# Side-chain changes in a nanobody against a Pseudohaliea rubra RES domain protein

The target is a RES domain-containing protein from Pseudohaliea rubra, possibly one domain of a longer chain.

Target sequence: MMSGIGGLHSSQRWHSKGHRIVYTSTSLPLAVLEVLANLQQTDKLQLYWVMRVEVPDELVAAPAADDLPGDWNERDGEPLAARAYGDGWLSSHESVALLVPSAVLPSEFNVLLNPEHEDYQYITYDKPLPFDFDPRLITPGR

The site spans the target's helical D57, E58, A65 and D66, the loop from V60 to A64, strand residues L99 and F109, and loop residues T26 and P106 to E108. It combines hydrophobic surface with acidic side chains.

Starting nanobody (VHH): DVQLQASGGGSVQAGGSLRLSCVASQNLPDSAIVGWYRQVPGSQRERVALIAGSFILYAGSVEGRFTISRDNAKNSIYLQMNNLKPEDSAVYYCRADSRRDYWGQGTQVTVSS

Computed backbone of the complex, before any changes:
């Protein structure tokens, strides 16, 4: 779902609770890895949905690497500076889409979307399709 | 401390092709965002193409005609430019953004009618 509801439920790496944001990945395999990395203390089989999102290339901002906070890939702590950076991007309306590195797979990238940006109207979505994880990805040997 | 050396520019007639090369003096990490930008005198530098991991972006004006690629073994970034138009005339700059933001010196592309 590309309504930004994911951002309203919990703090994530690049935003604080209460901000509307949509997390997307540049590829389906990366999106799968992002979901698996966030499956804390649950091994229940859940129904997931996948939606293809198309963003006009000119609307995607690519920040300079030295603008990224030093804790963007923090694994064990709270990435407070990364959250502040994302919150600032959301409130500034600088762009509708922002390319950010993946802490799960650092040579690959995710795209954050700001659903409150005026250019959000130019983003198109395919129909959501159900997505079934191979059970071996969730529980070893199962 | 990374140096980028851009080359391959020149003069060509409309409809022609050029290949730009950019060689980095050191290995660039896979996480580096690499790309090509261009600037016409009196205008802002504009993004032409960008690689971020496996993700590639093109400016709408060049999509289908230009191809960006990266050869990590040669520390090189390429821009294949086909079906060139006079409005593609500009100084082309390569960029690598990793720990720091690095720019090449530029190479002139001139497309005549």
């Amino acid at each position: 779902m590309m309504s930004g509801i994911g951002g309203l439920h919990s703090s994530q790496r690049w935003h604080s609770k209460g901000h509307r944001i949509v997390y997307t990945s540049t590829s389906l395999p990366l999106a799968v890895l992002e979901v698996l990395a966030n499956l804390q203390q649950t091994d229940k089989l859940q129904l997931y949905w996948v939606m293809r999102v198309e963003v006009p290339d000119e609307l995607v901002a690519a920040p300079a690497a030295d603008d990224l906070p030093g804790d963007w890939n923090e694994r064990d702590g709270e990435p407070l500076a990364a959250r502040a950076y994302g919150d600032g991007w959301l409130s500034s309306h600088e762009s509708v889409a922002l390319l950010v590195p993946s802490a799960v797979l650092p040579s690959e990238f995710n795209v954050l979307l700001n659903p409150e940006h005026e250019d959000y109207q130019y983003i198109t979505y395919d129909k959501p399709l159900p997505f079934d994880f191979d059970p071996r990805l969730i529980t070893p040997g199962r | 401390d990374v140096q980028l050396q851009a080359s391959g520019g020149g003069s060509v007639q409309a409809g022609g092709s050029l290949r730009l090369s950019c060689v980095a003096s050191q290995n660039l990490p896979d996480s580096a965002i690499v790309g090509w930008y261009r600037q016409v005198p009196g205008s802002q530098r504009e993004r032409v193409a960008l690689i971020a991991g496996s993700f590639i972006l093109y400016a709408g004006s060049v999509e289908g005609r230009f191809t960006i690629s990266r050869d990590n073994a040669k520390n090189s970034i390429y821009l294949q430019m086909n079906n060139l138009k006079p409005e593609d005339s500009a100084v082309y700059y390569c960029r690598a953004d990793s720990r720091r933001d690095y720019w090449g010196q530029g190479t002139q592309v001139t497309v005549s009618s």

Numbering is sequential along each chain and follows no antibody scheme. Changed positions always belong to the binder. All structures and binding outcomes here are computational predictions, not measurements.

## 1. Position 55

F changes to Q at position 55, in CDR2, and the modelled interaction gets much weaker. F55 packs against target T26 and L99, whereas the variant has no reliable pose. A polar amide is probably a poor substitute for the ring on this largely nonpolar patch.

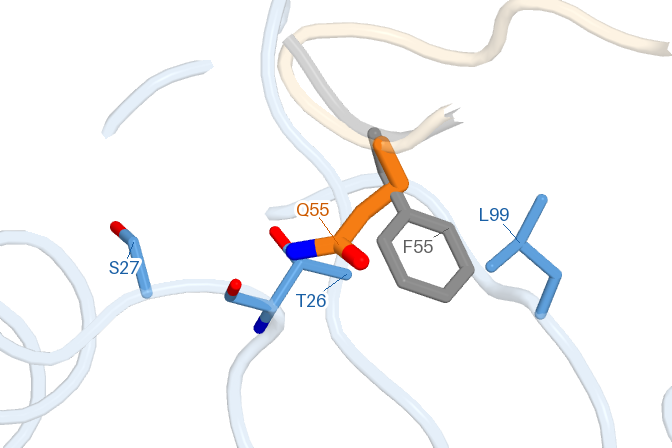
F to Q at position 55, overlaid on the earlier pose near target T26 and L99, with the old side chain gray, the new one orange and target residues blue. Each close-up shows one of several predicted models, with close polar atoms joined by dashes; the discussion ignores those that don't recur across predictions.

## 2. Position 100

R to G at position 100, in CDR3, is predicted to be harmless but brings no gain. R100 has no consistent contact, and G100 only grazes target A65 and D66, so the positive charge seems dispensable. The starting design is kept.

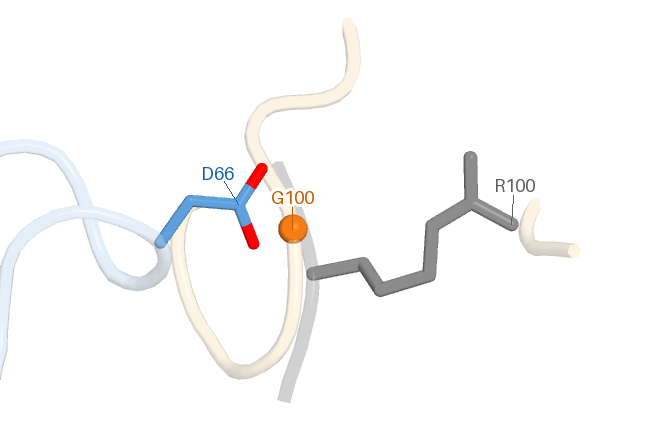
R to G at position 100, beside target D66.

## 3. Positions 30, 54, 98 and 100

The changes are D to L at position 30 (CDR1), S to T at 54 (CDR2), and S to G at 98 and R to G at 100 (CDR3). The modelled interaction gets stronger, and all four are carried forward.

T54 keeps both hydrogen bonds that serine makes to target E108, one through the binder's backbone, and adds packing against it. Positions 30 and 98 still only brush target S107 and A65, respectively, and position 100 has no lasting contact. Threonine's extra methyl group is a plausible contributor, but its effect is not isolated.

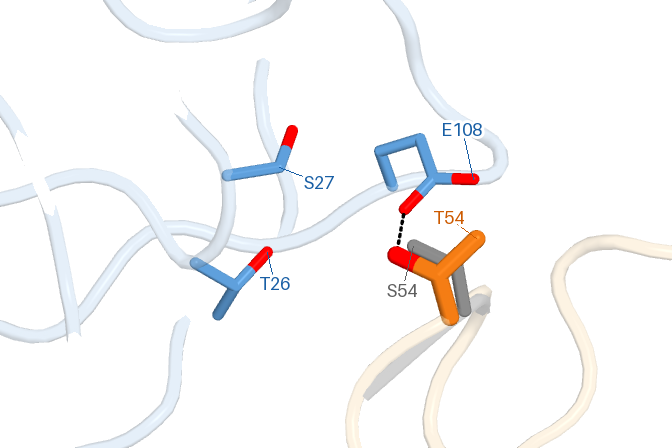
S to T at position 54, with target T26, S27 and E108.

## 4. Positions 53, 55 and 98

G to Y at position 53 and F to N at 55 (CDR2), with G to L at 98 (CDR3), are predicted to be very harmful. No dependable pose remains. G53 lies lightly against target S107 to F109, and G98 against A65, so larger residues may not fit. N55 also puts an amide where the ring meets T26 and L99. Any of these could be responsible.

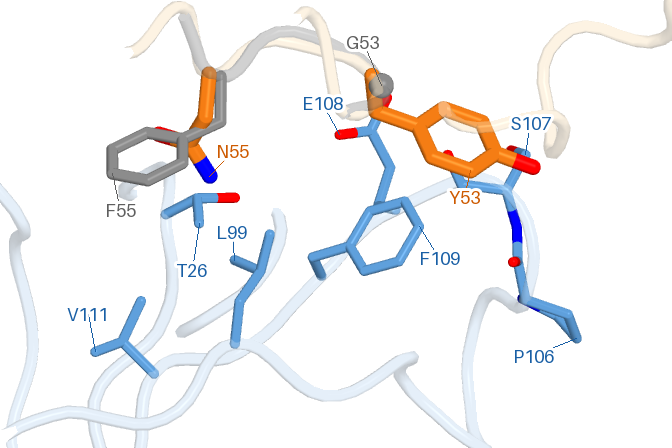
F to N at position 55 and G to Y at 53, overlaid on the earlier pose with target T26, L99 and P106 to F109.

## 5. Positions 53, 97 and 101

With G to I at position 53 (CDR2), D to I at 97 and D to T at 101 (CDR3), the modelled interaction weakens sharply. The variant cannot be placed with confidence. D97 packs against target A64 and A65 and accepts a hydrogen bond from the A65 backbone, which an isoleucine side chain cannot do. Crowding at 53 is another possible cause, while D101 has only marginal contact with target A64 and D66 to lose.

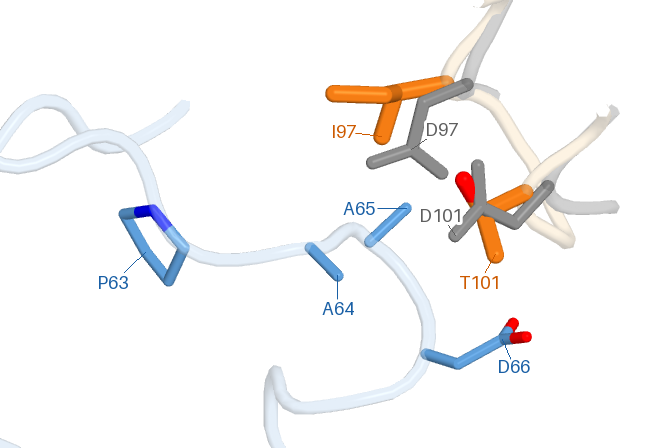
D to I at position 97 and D to T at 101, overlaid on the earlier pose with target P63 to D66.

## 6. Positions 31, 58, 95 and 97

This trial combines S to T at position 31 (CDR1), Y to I at 58 (CDR2), and R to A at 95 and D to E at 97 (CDR3). The set is predicted to be harmful.

E97 packs against target A62, giving up aspartate's contacts with A64 and A65. Position 58 loses its backbone hydrogen bond to target D57, and 95 its faint contact with A64. T31 moves from the edge of target P106, S107 and F109 to W72, while L30 now packs against S107. The pose appears to shift, and the new packing may not repay the lost hydrogen bonds.

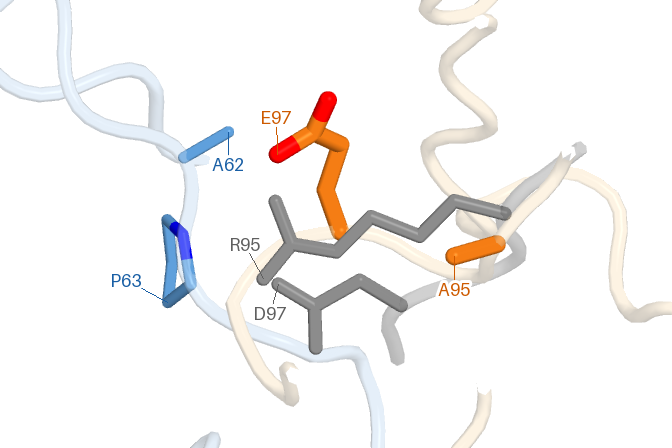
D to E at position 97 and R to A at 95, with the old binder overlaid on the new pose near target A62 and P63.

## 7. Position 54

Changing T to K at position 54, in CDR2, makes the modelled interaction far weaker. Threonine both hydrogen-bonds to target E108 and packs against it; lysine yields no trustworthy pose. Although its charge complements glutamate, lysine is probably too long to reproduce the close fit of a short hydroxyl side chain.

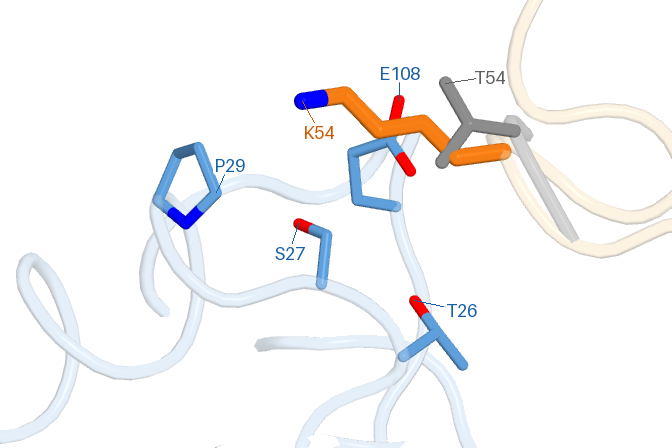
T to K at position 54, overlaid on the earlier pose with target T26, S27, P29 and E108.

## 8. Position 55

F to L at position 55, in CDR2, is predicted to be helpful and joins the best design so far. Where phenylalanine packs against target T26 and L99, leucine packs against T26 and M2. The patch therefore seems to need hydrophobic bulk but not necessarily a ring.

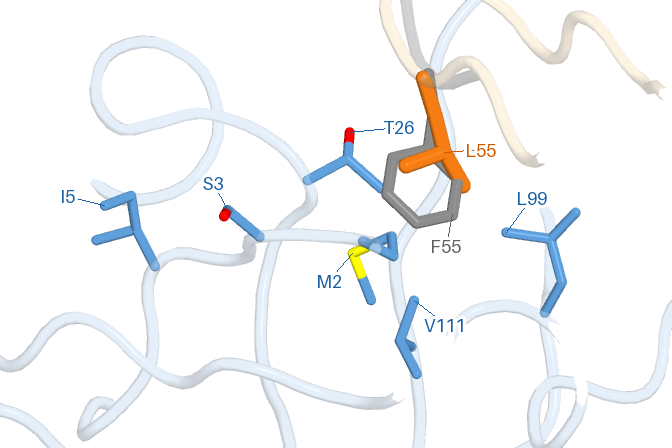
F to L at position 55, with target M2, T26, L99 and V111.

## 9. Position 95

After R to Y at position 95, in CDR3, the modelled interaction is much weaker. R95 makes only slight contact with target A64, which does not explain why the variant lacks a credible pose. A rigid ring might disturb the base of CDR3.

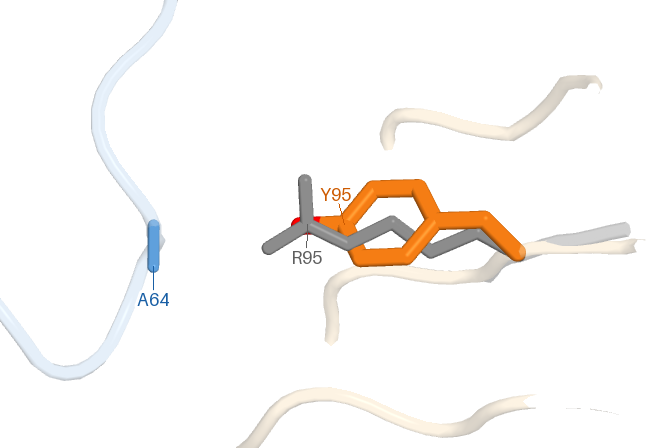
R to Y at position 95, overlaid on the earlier pose beside target A64.

## 10. Positions 33, 50, 53 and 55

I to L at position 33 (CDR1) accompanies L to I at 50, G to K at 53 and L to F at 55 (CDR2). Together they are predicted to be severely harmful, leaving the pose uncertain.

I33 packs against target F109 and L50 skims A62 and L99, so altered branching could affect either fit. F55 supports a pose in earlier designs and is unlikely to be the sole cause. Lysine in place of G53, next to target S107 to F109, is a reasonable but unproven suspect.

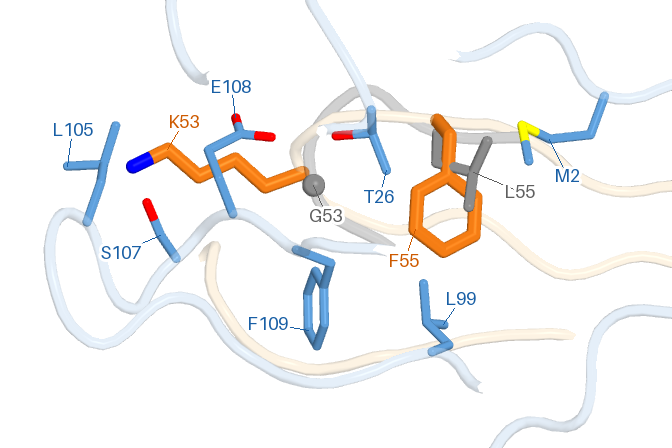
L to F at position 55 and G to K at 53, overlaid on the earlier pose with target M2, T26, L99 and S107 to F109.

## 11. Position 33

I to M at position 33, in CDR1, leaves the modelled interaction about the same. Both side chains pack against target F109, suggesting that its ring accepts more than one hydrophobic shape. Isoleucine is retained.

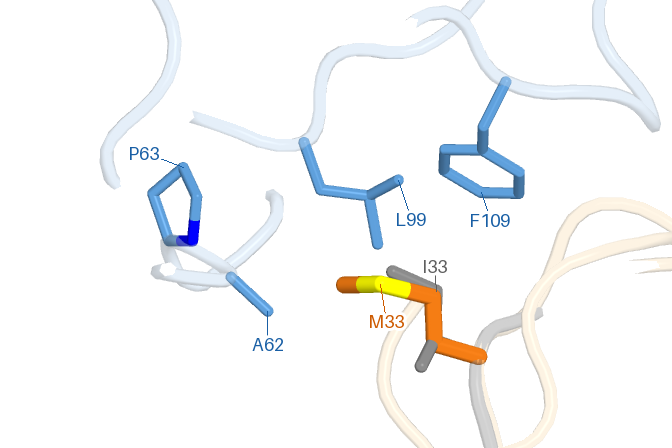
I to M at position 33, with target A62, P63, L99 and F109.

## 12. Position 58

Y to N at position 58, in CDR2, is predicted to be neutral and is not adopted. Both residues hydrogen-bond to target D57 through their backbone, which probably explains why the ring can be spared.

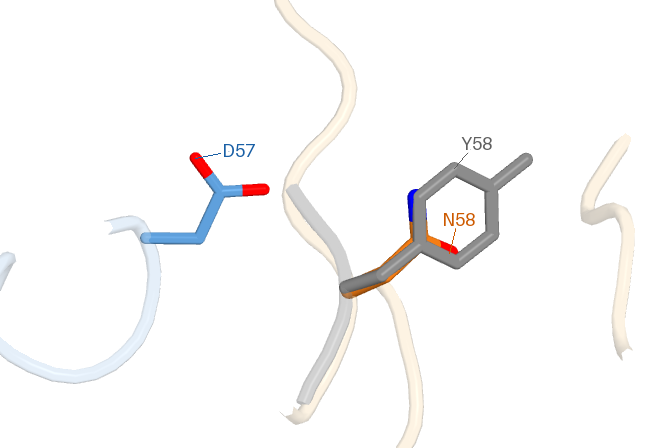
Y to N at position 58, beside target D57.

## 13. Positions 31, 53 and 97

The modelled interaction under S to L at position 31 (CDR1), G to S at 53 (CDR2) and D to I at 97 (CDR3) becomes far weaker. No reliable pose emerges. S31 and G53 both lightly touch target S107 and F109, where extra bulk may interfere, and I97 cannot make the side-chain hydrogen bond to target A65. These possible costs cannot be separated.

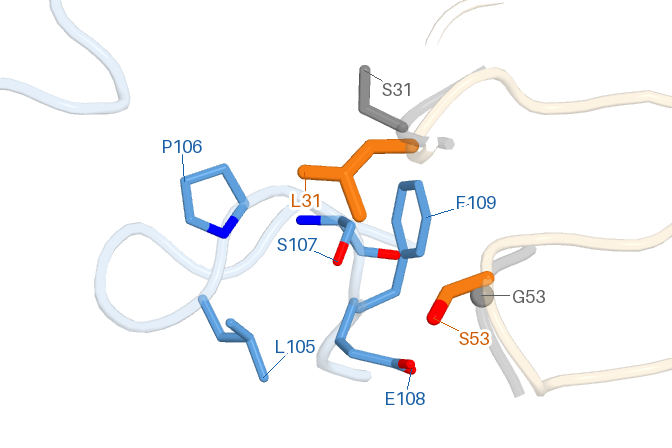
G to S at position 53 and S to L at 31, overlaid on the earlier pose with target L105 to F109.

## 14. Positions 28, 55 and 58

L to I at position 28 (CDR1), with L to Y at 55 and Y to G at 58 (CDR2), strengthens the modelled interaction. All three enter the best design so far.

Y55 keeps the packing against target T26 and exchanges M2 for L99, placing a ring on the patch again. G58 preserves the backbone hydrogen bond to target D57, and position 28 has no persistent contact before or after. The contacts do not reveal which change supplies the gain.

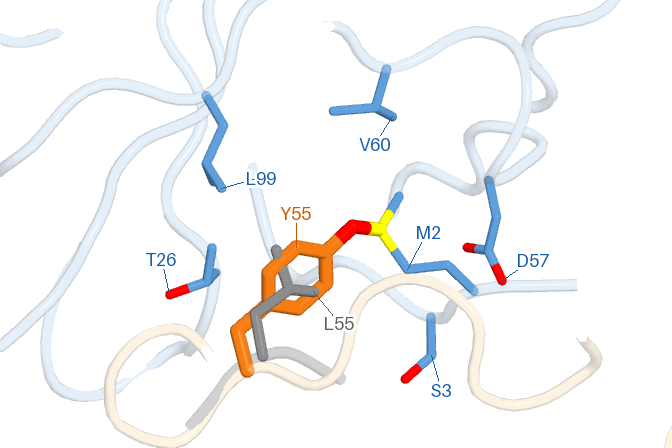
L to Y at position 55, with target M2, T26, D57, V60 and L99.

## 15. Position 97

D to W at position 97, in CDR3, is predicted to be harmful. Tryptophan hydrogen-bonds to the backbone of target P63, and binder I33 gains packing there, but aspartate's contacts with A64 and A65 disappear. A short hydrogen-bond acceptor appears to suit this stretch better than a bulky donor.

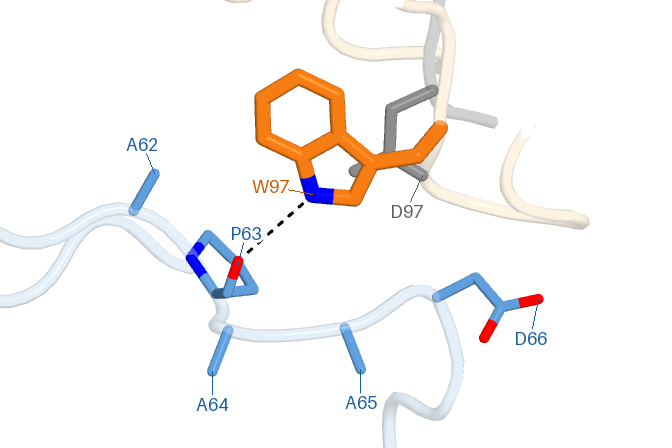
D to W at position 97, with target A62 to D66.

## 16. Positions 33, 55, 56 and 58

The changes are I to L at position 33 (CDR1) and Y to R at 55, I to S at 56 and G to T at 58 (CDR2). The modelled interaction weakens greatly, and no convincing pose is found.

R55 brings a charge to the patch at target T26 and L99, a likely liability. However, L33 could also alter packing against F109, and T58 the backbone bond to D57. I56 has no regular target contact to lose.

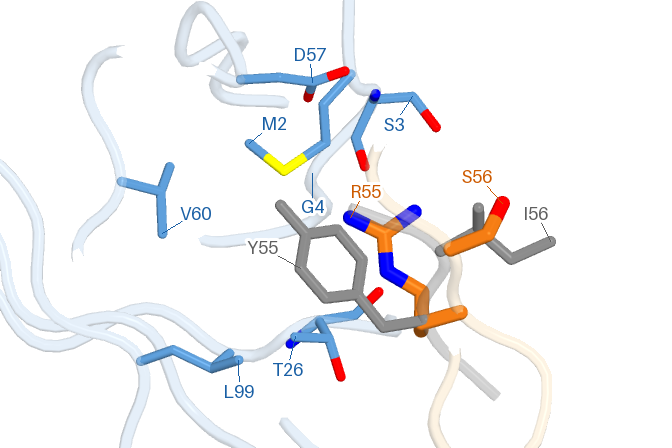
Y to R at position 55 and I to S at 56, overlaid on the earlier pose with target M2, T26, D57, V60 and L99.

## 17. Positions 31, 55 and 57

S to N at position 31 (CDR1), Y to L at 55 and L to E at 57 (CDR2) are together predicted to be very harmful. The variant's placement is unresolved. Binder L57 packs against target D57 and V60, so glutamate would replace a hydrophobic contact with a negative charge beside another. This seems the likeliest cause, though it is not isolated: L55 is tolerated earlier, and S31 only grazes target P106, S107 and F109.

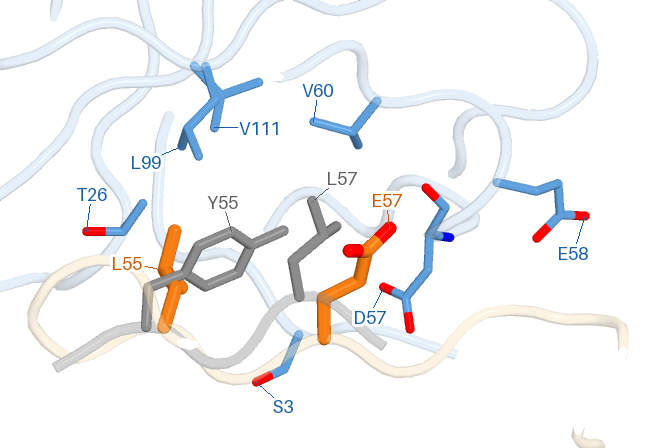
Y to L at position 55 and L to E at 57, overlaid on the earlier pose with target T26, D57, E58, V60 and L99.

## 18. Positions 28, 30, 55 and 58

I to L at position 28 and L to D at 30 (CDR1), with Y to F at 55 and G to Y at 58 (CDR2), restore four starting residues. The modelled interaction gets much weaker.

F55 still packs against target T26 and L99 and adds V111, and Y58 keeps the backbone bond to D57. Position 30 still brushes S107, and 28 remains without steady contact. The contacts do not explain the loss, which may reflect loop conformation.

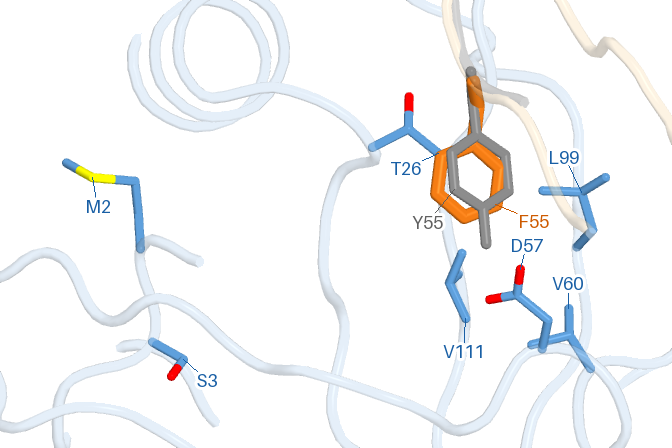
Y to F at position 55, with target T26, L99 and V111.

## The resulting design

The best design overall comes from trial 14 and carries I28, L30, T54, Y55, G58, G98 and G100. Its modelled interaction is far stronger than that of the starting design, and the predicted interface is moderately confident.

Final sequence: DVQLQASGGGSVQAGGSLRLSCVASQNIPLSAIVGWYRQVPGSQRERVALIAGTYILGAGSVEGRFTISRDNAKNSIYLQMNNLKPEDSAVYYCRADGRGDYWGQGTQVTVSS

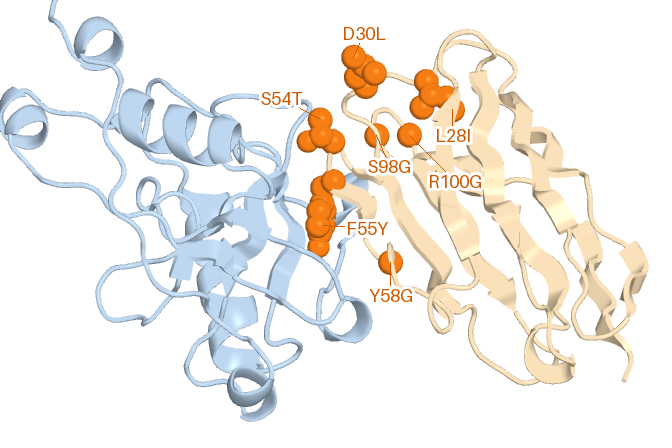
The final complex, with the target pale blue, the binder pale orange and side chains that differ from the start shown as orange spheres.

## What the predictions favor

CDR2 carries most of the modelled interface. The predictions favor a short hydroxyl side chain at binder position 54 for target E108, and hydrophobic bulk at 55 for the patch around target T26, with tyrosine in the best design. Binder L57 packs against target D57 and V60, while the backbones of binder G58 and A59 hydrogen-bond to target D57. Position 58 needs no large side chain.

Target F109 is met by binder A52 and by isoleucine or methionine at 33. Framework R47, never varied, hydrogen-bonds to the backbone of target D57 and V60. In CDR3, aspartate is preferred at 97, against target A64 and A65.

Single changes argue against lysine at 54, glutamine at 55, tyrosine at 95 and tryptophan at 97. Combined changes also suggest, less firmly, avoiding any replacement of G53, asparagine or arginine at 55, and an acidic residue at binder position 57.